The target is large ribosomal subunit protein uL18: MRSAKLKFEKRKSRIRYKISKTSNRMRLSIFKSCRHIYAQIIDDSKSITIAAASTLDKKIKKIKKSHCNIENAIKVGKEIAKKADSAGIKEVVFDRGGYKYHGIIKALADAAREKIKF

The starting design is a 91-residue minibinder: SDEEVEDVLRSAARFVRGMTAKRAAVTLRTILRTLARELPVVARLRVSPNGKALRVRVRDAKTGRPIRPSIEEEEADPGPMTEVEFTPESQ

The two are predicted to dock like this:
Amino acid sequence: MRSAKLKFEKRKSRIRYKISKTSNRMRLSIFKSCRHIYAQIIDDSKSITIAAASTLDKKIKKIKKSHCNIENAIKVGKEIAKKADSAGIKEVVFDRGGYKYHGIIKALADAAREKIKF
Amino acid sequence: SDEEVEDVLRSAARFVRGMTAKRAAVTLRTILRTLARELPVVARLRVSPNGKALRVRVRDAKTGRPIRPSIEEEEADPGPMTEVEFTPESQ
Repeated sequence: MRSAKLKFEKRKSRIRYKISKTSNRMRLSIFKSCRHIYAQIIDDSKSITIAAASTLDKKIKKIKKSHCNIENAIKVGKEIAKKADSAGIKEVVFDRGGYKYHGIIKALADAAREKIKF
Repeated sequence: SDEEVEDVLRSAARFVRGMTAKRAAVTLRTILRTLARELPVVARLRVSPNGKALRVRVRDAKTGRPIRPSIEEEEADPGPMTEVEFTPESQ
């Protein structure tokens, strides 16, 4: 296993453990692929997703081969925040998994903070 | 396109690795629902209620051809499986 992949998994494990100690709050989970960005707000106590946004969504998706960029991260962040606000969710725990807090992840988070506290 | 679907499936498998099947199923259900809504695919999610097994299969909605990769997690003694299928019409 390459060192970078091992570090990603270790960061993911540490974040997931810390979040398990705050399971009574909603969790903003971020996942990205080579072409797309996904955000979900999950209620772990009920094992359900309350809100979701992604670059696969037609109102975010553009005519491009890759939608994994800063501009679309901002759009996804704004969309998930809008849906959270409509669902009455004001505060979440940010679950960045194994990603570092910069670039695409930071852009999404900053945009989401317009309406959600975390 | 199959390439777009494969990108999502490959990355989702990496993302849920190390999760219990129960937690992975929550994350995957939403991803698969979105995938079937926005792309011409049928996604099948099977989960054991005791959280010990999960399986995801996706196929082209027109041809029925499976689209790789599958996502699978299984521990010993998973028990019976329940299934949810996501189609373009059901989303």

The site is a sheet and its flanking loops. On the target, F31, Y38, I42 and L56 offer hydrophobic surface, S29, Q40 and T49 offer hydrogen bonds, and R27, R35 and K61 carry positive charge. The binder lays its first two helices across this surface. All structures and binding effects here are computed, and none has been measured.

The first mutant combines S11D and D77N. In helix 1, S11 rests against target F31 and S33, while D77 sits in a loop with no lasting contact. Relative to the starting baseline, this pair is predicted to bind worse and is dropped. D11 adds a hydrogen bond to the backbone of target C34, but binder D7 loses its bonds to that backbone and to target S33. The neighboring carboxylates may be competing for one loop.

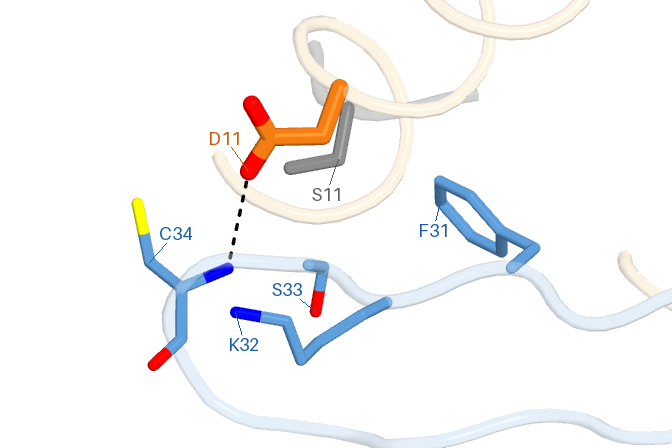
S11D is shown near target F31, S33 and C34, with the old side chain gray, the new one orange and target residues blue. Dashes in these pictures mark polar contacts in a single prediction; the description keeps to bonds found in a majority of the models.

Next come F15L and T30L. F15 lies against target I30 and F31, and T30, in helix 2, hydrogen-bonds to target Q40 and T49. Predicted affinity declines sharply. No reliable bound structure emerges, so the cause could be the lost ring, the lost hydroxyl or both.

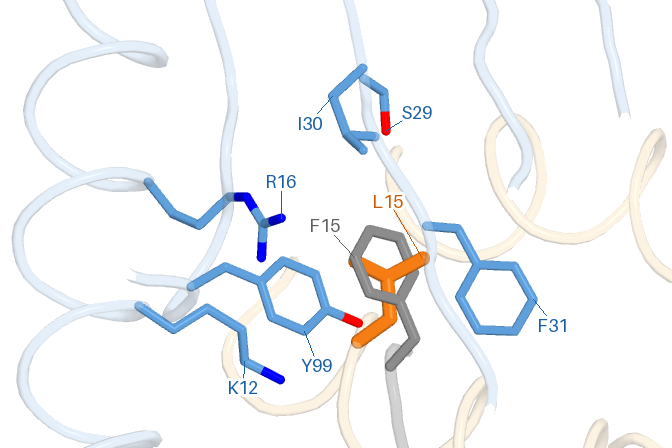
F15L is shown with target K12, I30, F31 and Y99.

E4L replaces a helix 1 glutamate that hydrogen-bonds to target H36 and forms a salt bridge with target K61. The computed direction for binding is steeply downward. The mutant cannot be placed with confidence, but leucine can make neither polar interaction, which plausibly explains the loss.

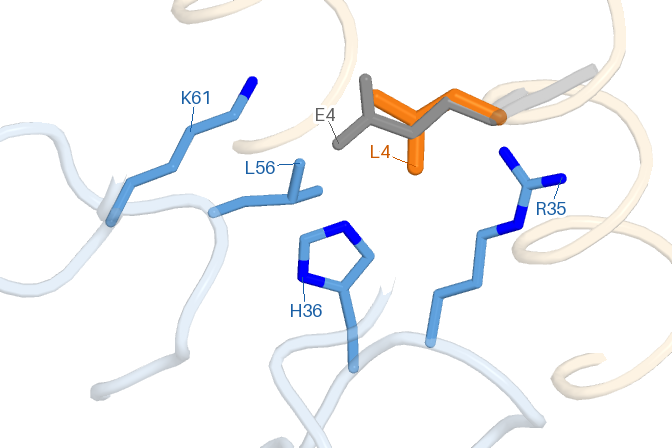
E4L is laid onto the earlier pose beside target R35, H36 and K61.

V26A and T34R both change helix 2, where V26 nestles against target I42, S47 and I48, and T34 against target L56. This mutant is expected to bind worse than the baseline. Its placement is uncertain, so contacts cannot say which substitution is responsible.

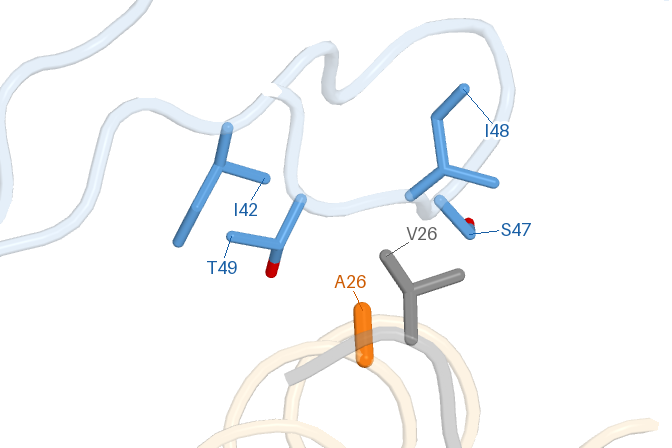
V26A is shown with target I42, S47, I48 and T49.

S11G and T30N alter the serine beside target F31 and the threonine bonded to target Q40 and T49. Modelled affinity improves, and this becomes the baseline. G11 only grazes the target, while N30 bonds to target Y38 through both side chain and backbone. Glycine may let helix 1 settle closer, or asparagine may anchor helix 2 better; the pair does not separate these effects.

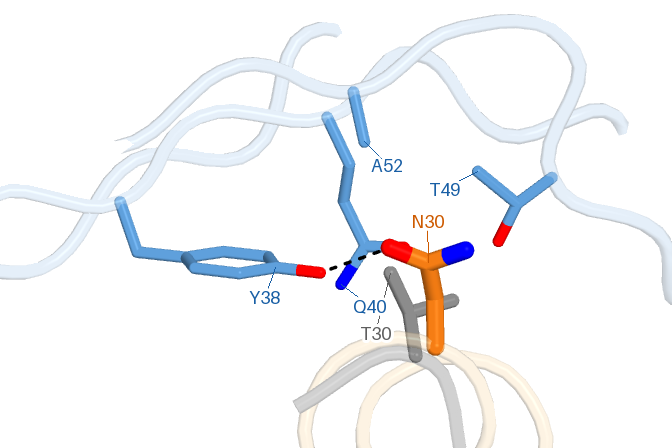
T30N is shown with target Y38, Q40 and T49.

V8I and T27D follow. V8, in helix 1, touches target H36 and L56. T27, in helix 2, hydrogen-bonds to target R27 and Q40 and leans on target I42. Predicted binding moves upward, and both substitutions are kept. I8 also reaches target F31. D27 forms a salt bridge with target R27 and a hydrogen bond with target S29, and binder R23 pairs with target D95. Those charge pairs may outweigh the repulsion between D27 and that same aspartate.

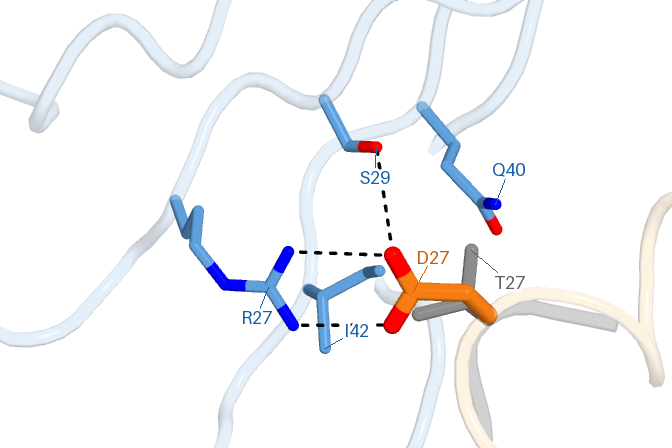
T27D is shown with target R27, S29, Q40 and I42.

R29Y and I31P change helix 2, where R29 brushes target S47 and I31 sits on target F31 and Y38. The mutant is predicted to bind about as well as the baseline, which stays. Y29 makes no lasting contact, and P31 retains both aromatic partners. Proline usually strains a helix, so new contacts from binder R14 and R17 may be compensating.

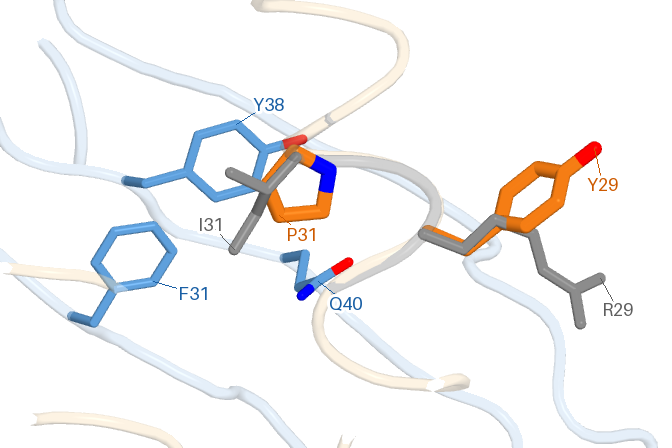
I31P and R29Y are shown with target F31, Y38 and Q40, with the old binder laid onto the new pose.

V26L and I31M swap the hydrophobic residues facing target I42 and S47, and target F31 and Y38, respectively. Computed affinity holds steady, and neither is kept. L26 additionally reaches target I48 and M31 keeps the old partners, suggesting some freedom in side-chain shape.

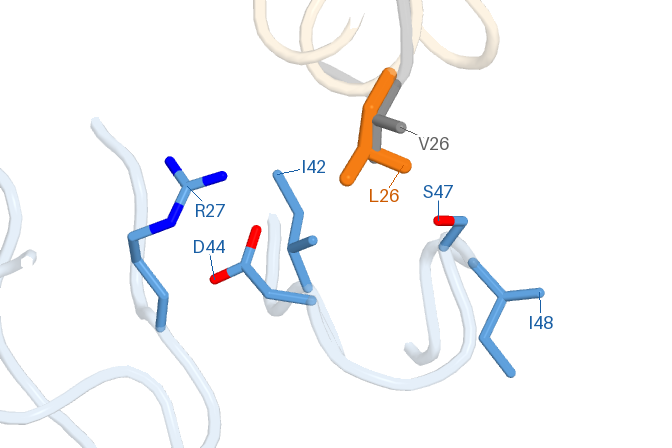
V26L is shown with target I42, S47 and I48, with the old binder laid onto the new pose.

E3D and I31V shorten a helix 1 glutamate paired with target R35 and the isoleucine on target F31 and Y38. The prediction shows no real movement, so the baseline stands. D3 loses the salt bridge, which appears dispensable, while V31 preserves the aromatic contacts.

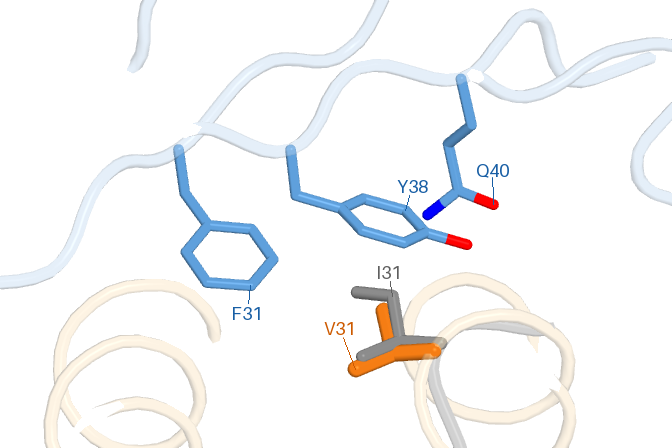
I31V is shown with target F31, Y38 and Q40, with the old binder laid onto the new pose.

A12M replaces a helix 1 alanine touching target F31. This mutant is expected to bind better and becomes the baseline. M12 contacts the same ring, and binder F15 now reaches target Y99. The longer, flexible side chain probably covers the phenylalanine more fully than a methyl group can.

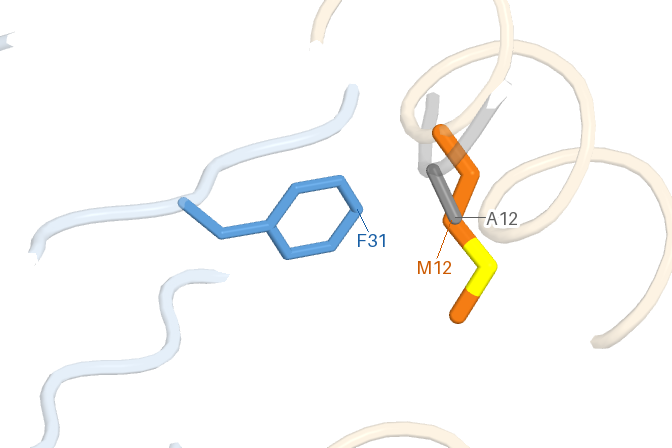
A12M is shown with target F31.

I8V reverses an earlier substitution, trimming the residue that touches target F31, H36 and L56. Predicted affinity is about unchanged, and I8 stays. V8 retains only target F31. This hints that T27D drove the earlier gain, although M12 could now be masking a contribution from isoleucine.

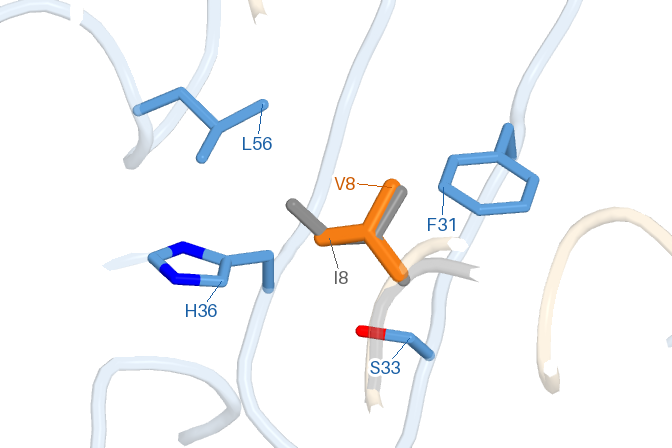
I8V is shown with target F31, H36 and L56.

E3Y puts an aromatic ring in place of the glutamate paired with target R35. Computed binding stays level, and the substitution is not kept. Y3 has no persistent contact, again suggesting that this salt bridge adds little.

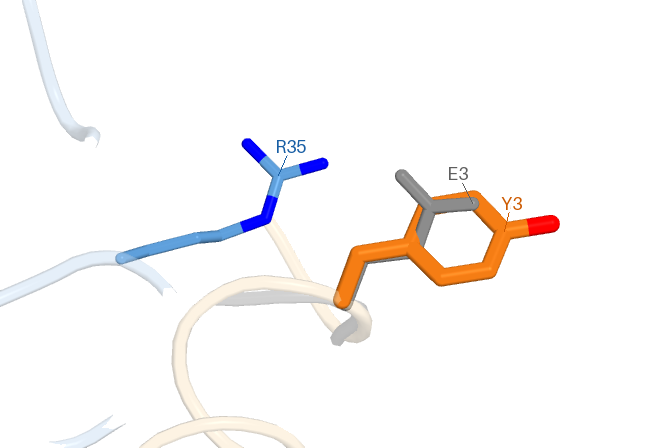
E3Y is shown with target R35.

N30T and T34Q change residues that both hydrogen-bond to target Y38, with N30 also touching target T49 and T34 touching target L56. Relative to the baseline, the predicted binding is weaker. T30 bonds to target Q40 and T49, and Q34 to target S54. Both have left the tyrosine, and the replacement bonds apparently do not make up for it.

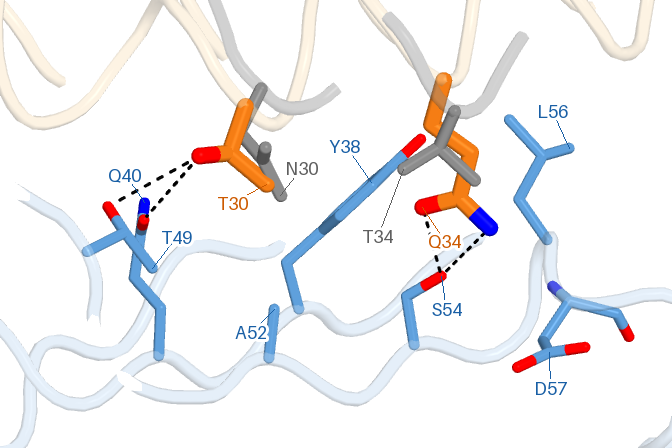
N30T and T34Q are shown with target Y38, Q40, T49, S54 and L56.

A76D changes a loop residue with no stable target contact. Modelled affinity holds, and the baseline remains. D76 does not engage the target either, so its charge is probably too distant to matter.

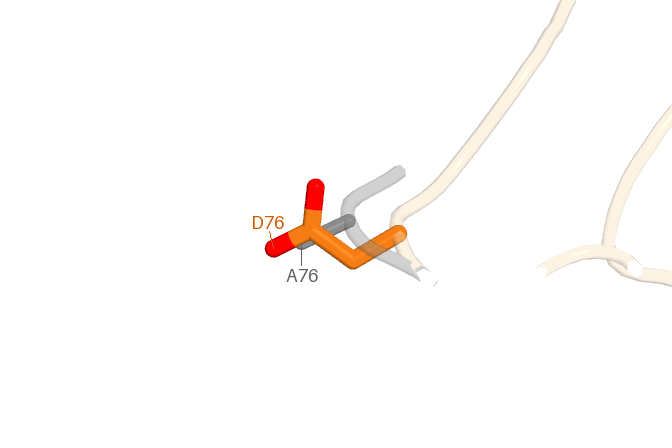
A76D is shown with no target residue close enough to draw.

D27N and I31V alter the aspartate paired with target R27 and the isoleucine on target F31 and Y38. The predicted direction is downward. N27 still hydrogen-bonds to target R27, but the salt bridge and the bond to target S29 are gone. Since V31 keeps its packing and was tolerated earlier, the lost charge is the likelier cause.

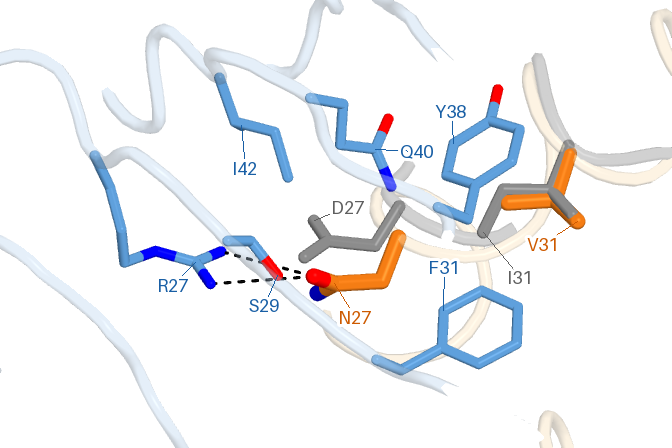
D27N and I31V are shown with target R27, S29, F31 and Y38, with the old binder laid onto the new pose.

F15L and D27S replace the ring touching target F31 and Y99 and the aspartate bonded to target R27 and S29. The mutant is expected to bind worse than the baseline. The binder shifts, L15 loses target Y99, and S27 offers a hydrogen bond in place of the salt bridge. Either loss could contribute.

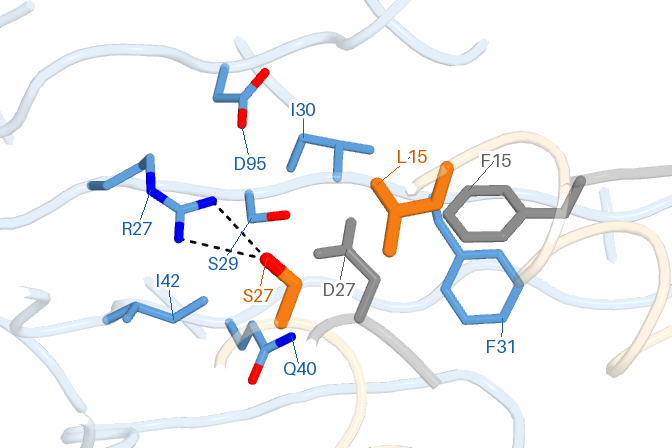
D27S and F15L are shown with target R27, S29, F31 and Q40.

E4D shortens the glutamate that engages target H36 and K61. Predicted affinity holds steady, so E4 stays. D4 keeps the histidine contacts and pairs with target R35 instead of K61, while binder E3 loses its salt bridge. Set beside E4L, this suggests that an acid able to bond to target H36 matters more than its length.

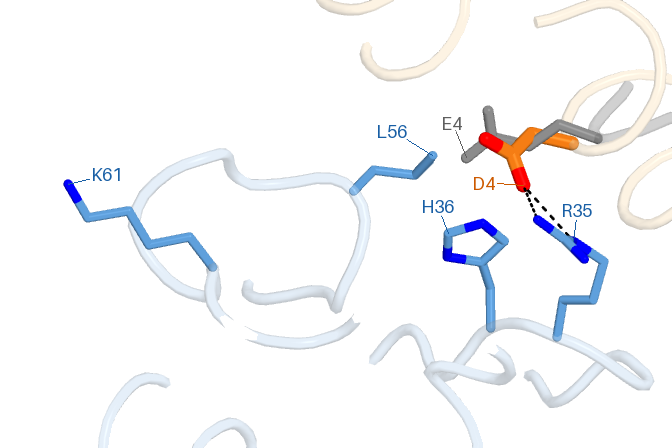
E4D is shown with target R35, H36 and K61.

The best design carries V8I, S11G, A12M, T27D and T30N. It has a confidently modelled interface and is predicted to bind far better than the start: SDEEVEDILRGMARFVRGMTAKRAAVDLRNILRTLARELPVVARLRVSPNGKALRVRVRDAKTGRPIRPSIEEEEADPGPMTEVEFTPESQ

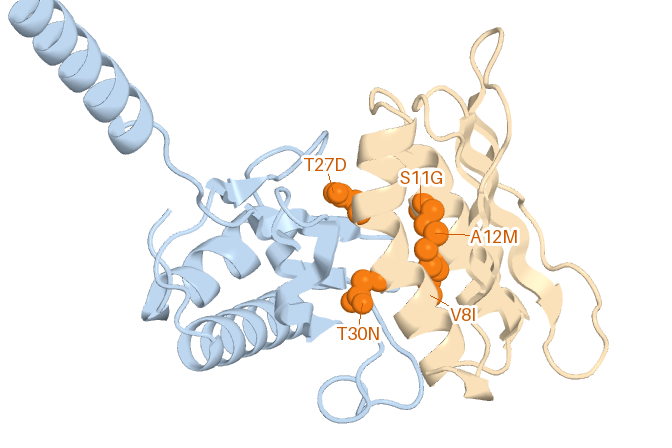
The final complex is shown with the target pale blue, the binder pale orange and the side chains that differ from the start as orange spheres.

Against this target, the predictions favor hydrophobic cover over target F31, supplied by methionine at binder position 12, phenylalanine at 15 and more interchangeable nonpolar residues at 8 and 31. Around that patch they favor specific polar partners: an acid at 4 for target H36, aspartate at 27 for target R27 and S29, and asparagine at 30 with threonine at 34 for target Y38. Glycine suits position 11, and valine or leucine suits 26, beside target I42. Binder D7 holds the target's S33 to R35 loop, though it is never substituted.

The clearest evidence is at positions 4 and 12, since most other preferences rest on paired substitutions. With that caution, the predictions argue against leucine at 4 or 15, an acid at 11 next to D7, a neutral residue at 27, and changes that draw helix 2 away from target Y38. The substitutions tried at binder positions 3, 29 and 76 make little predicted difference.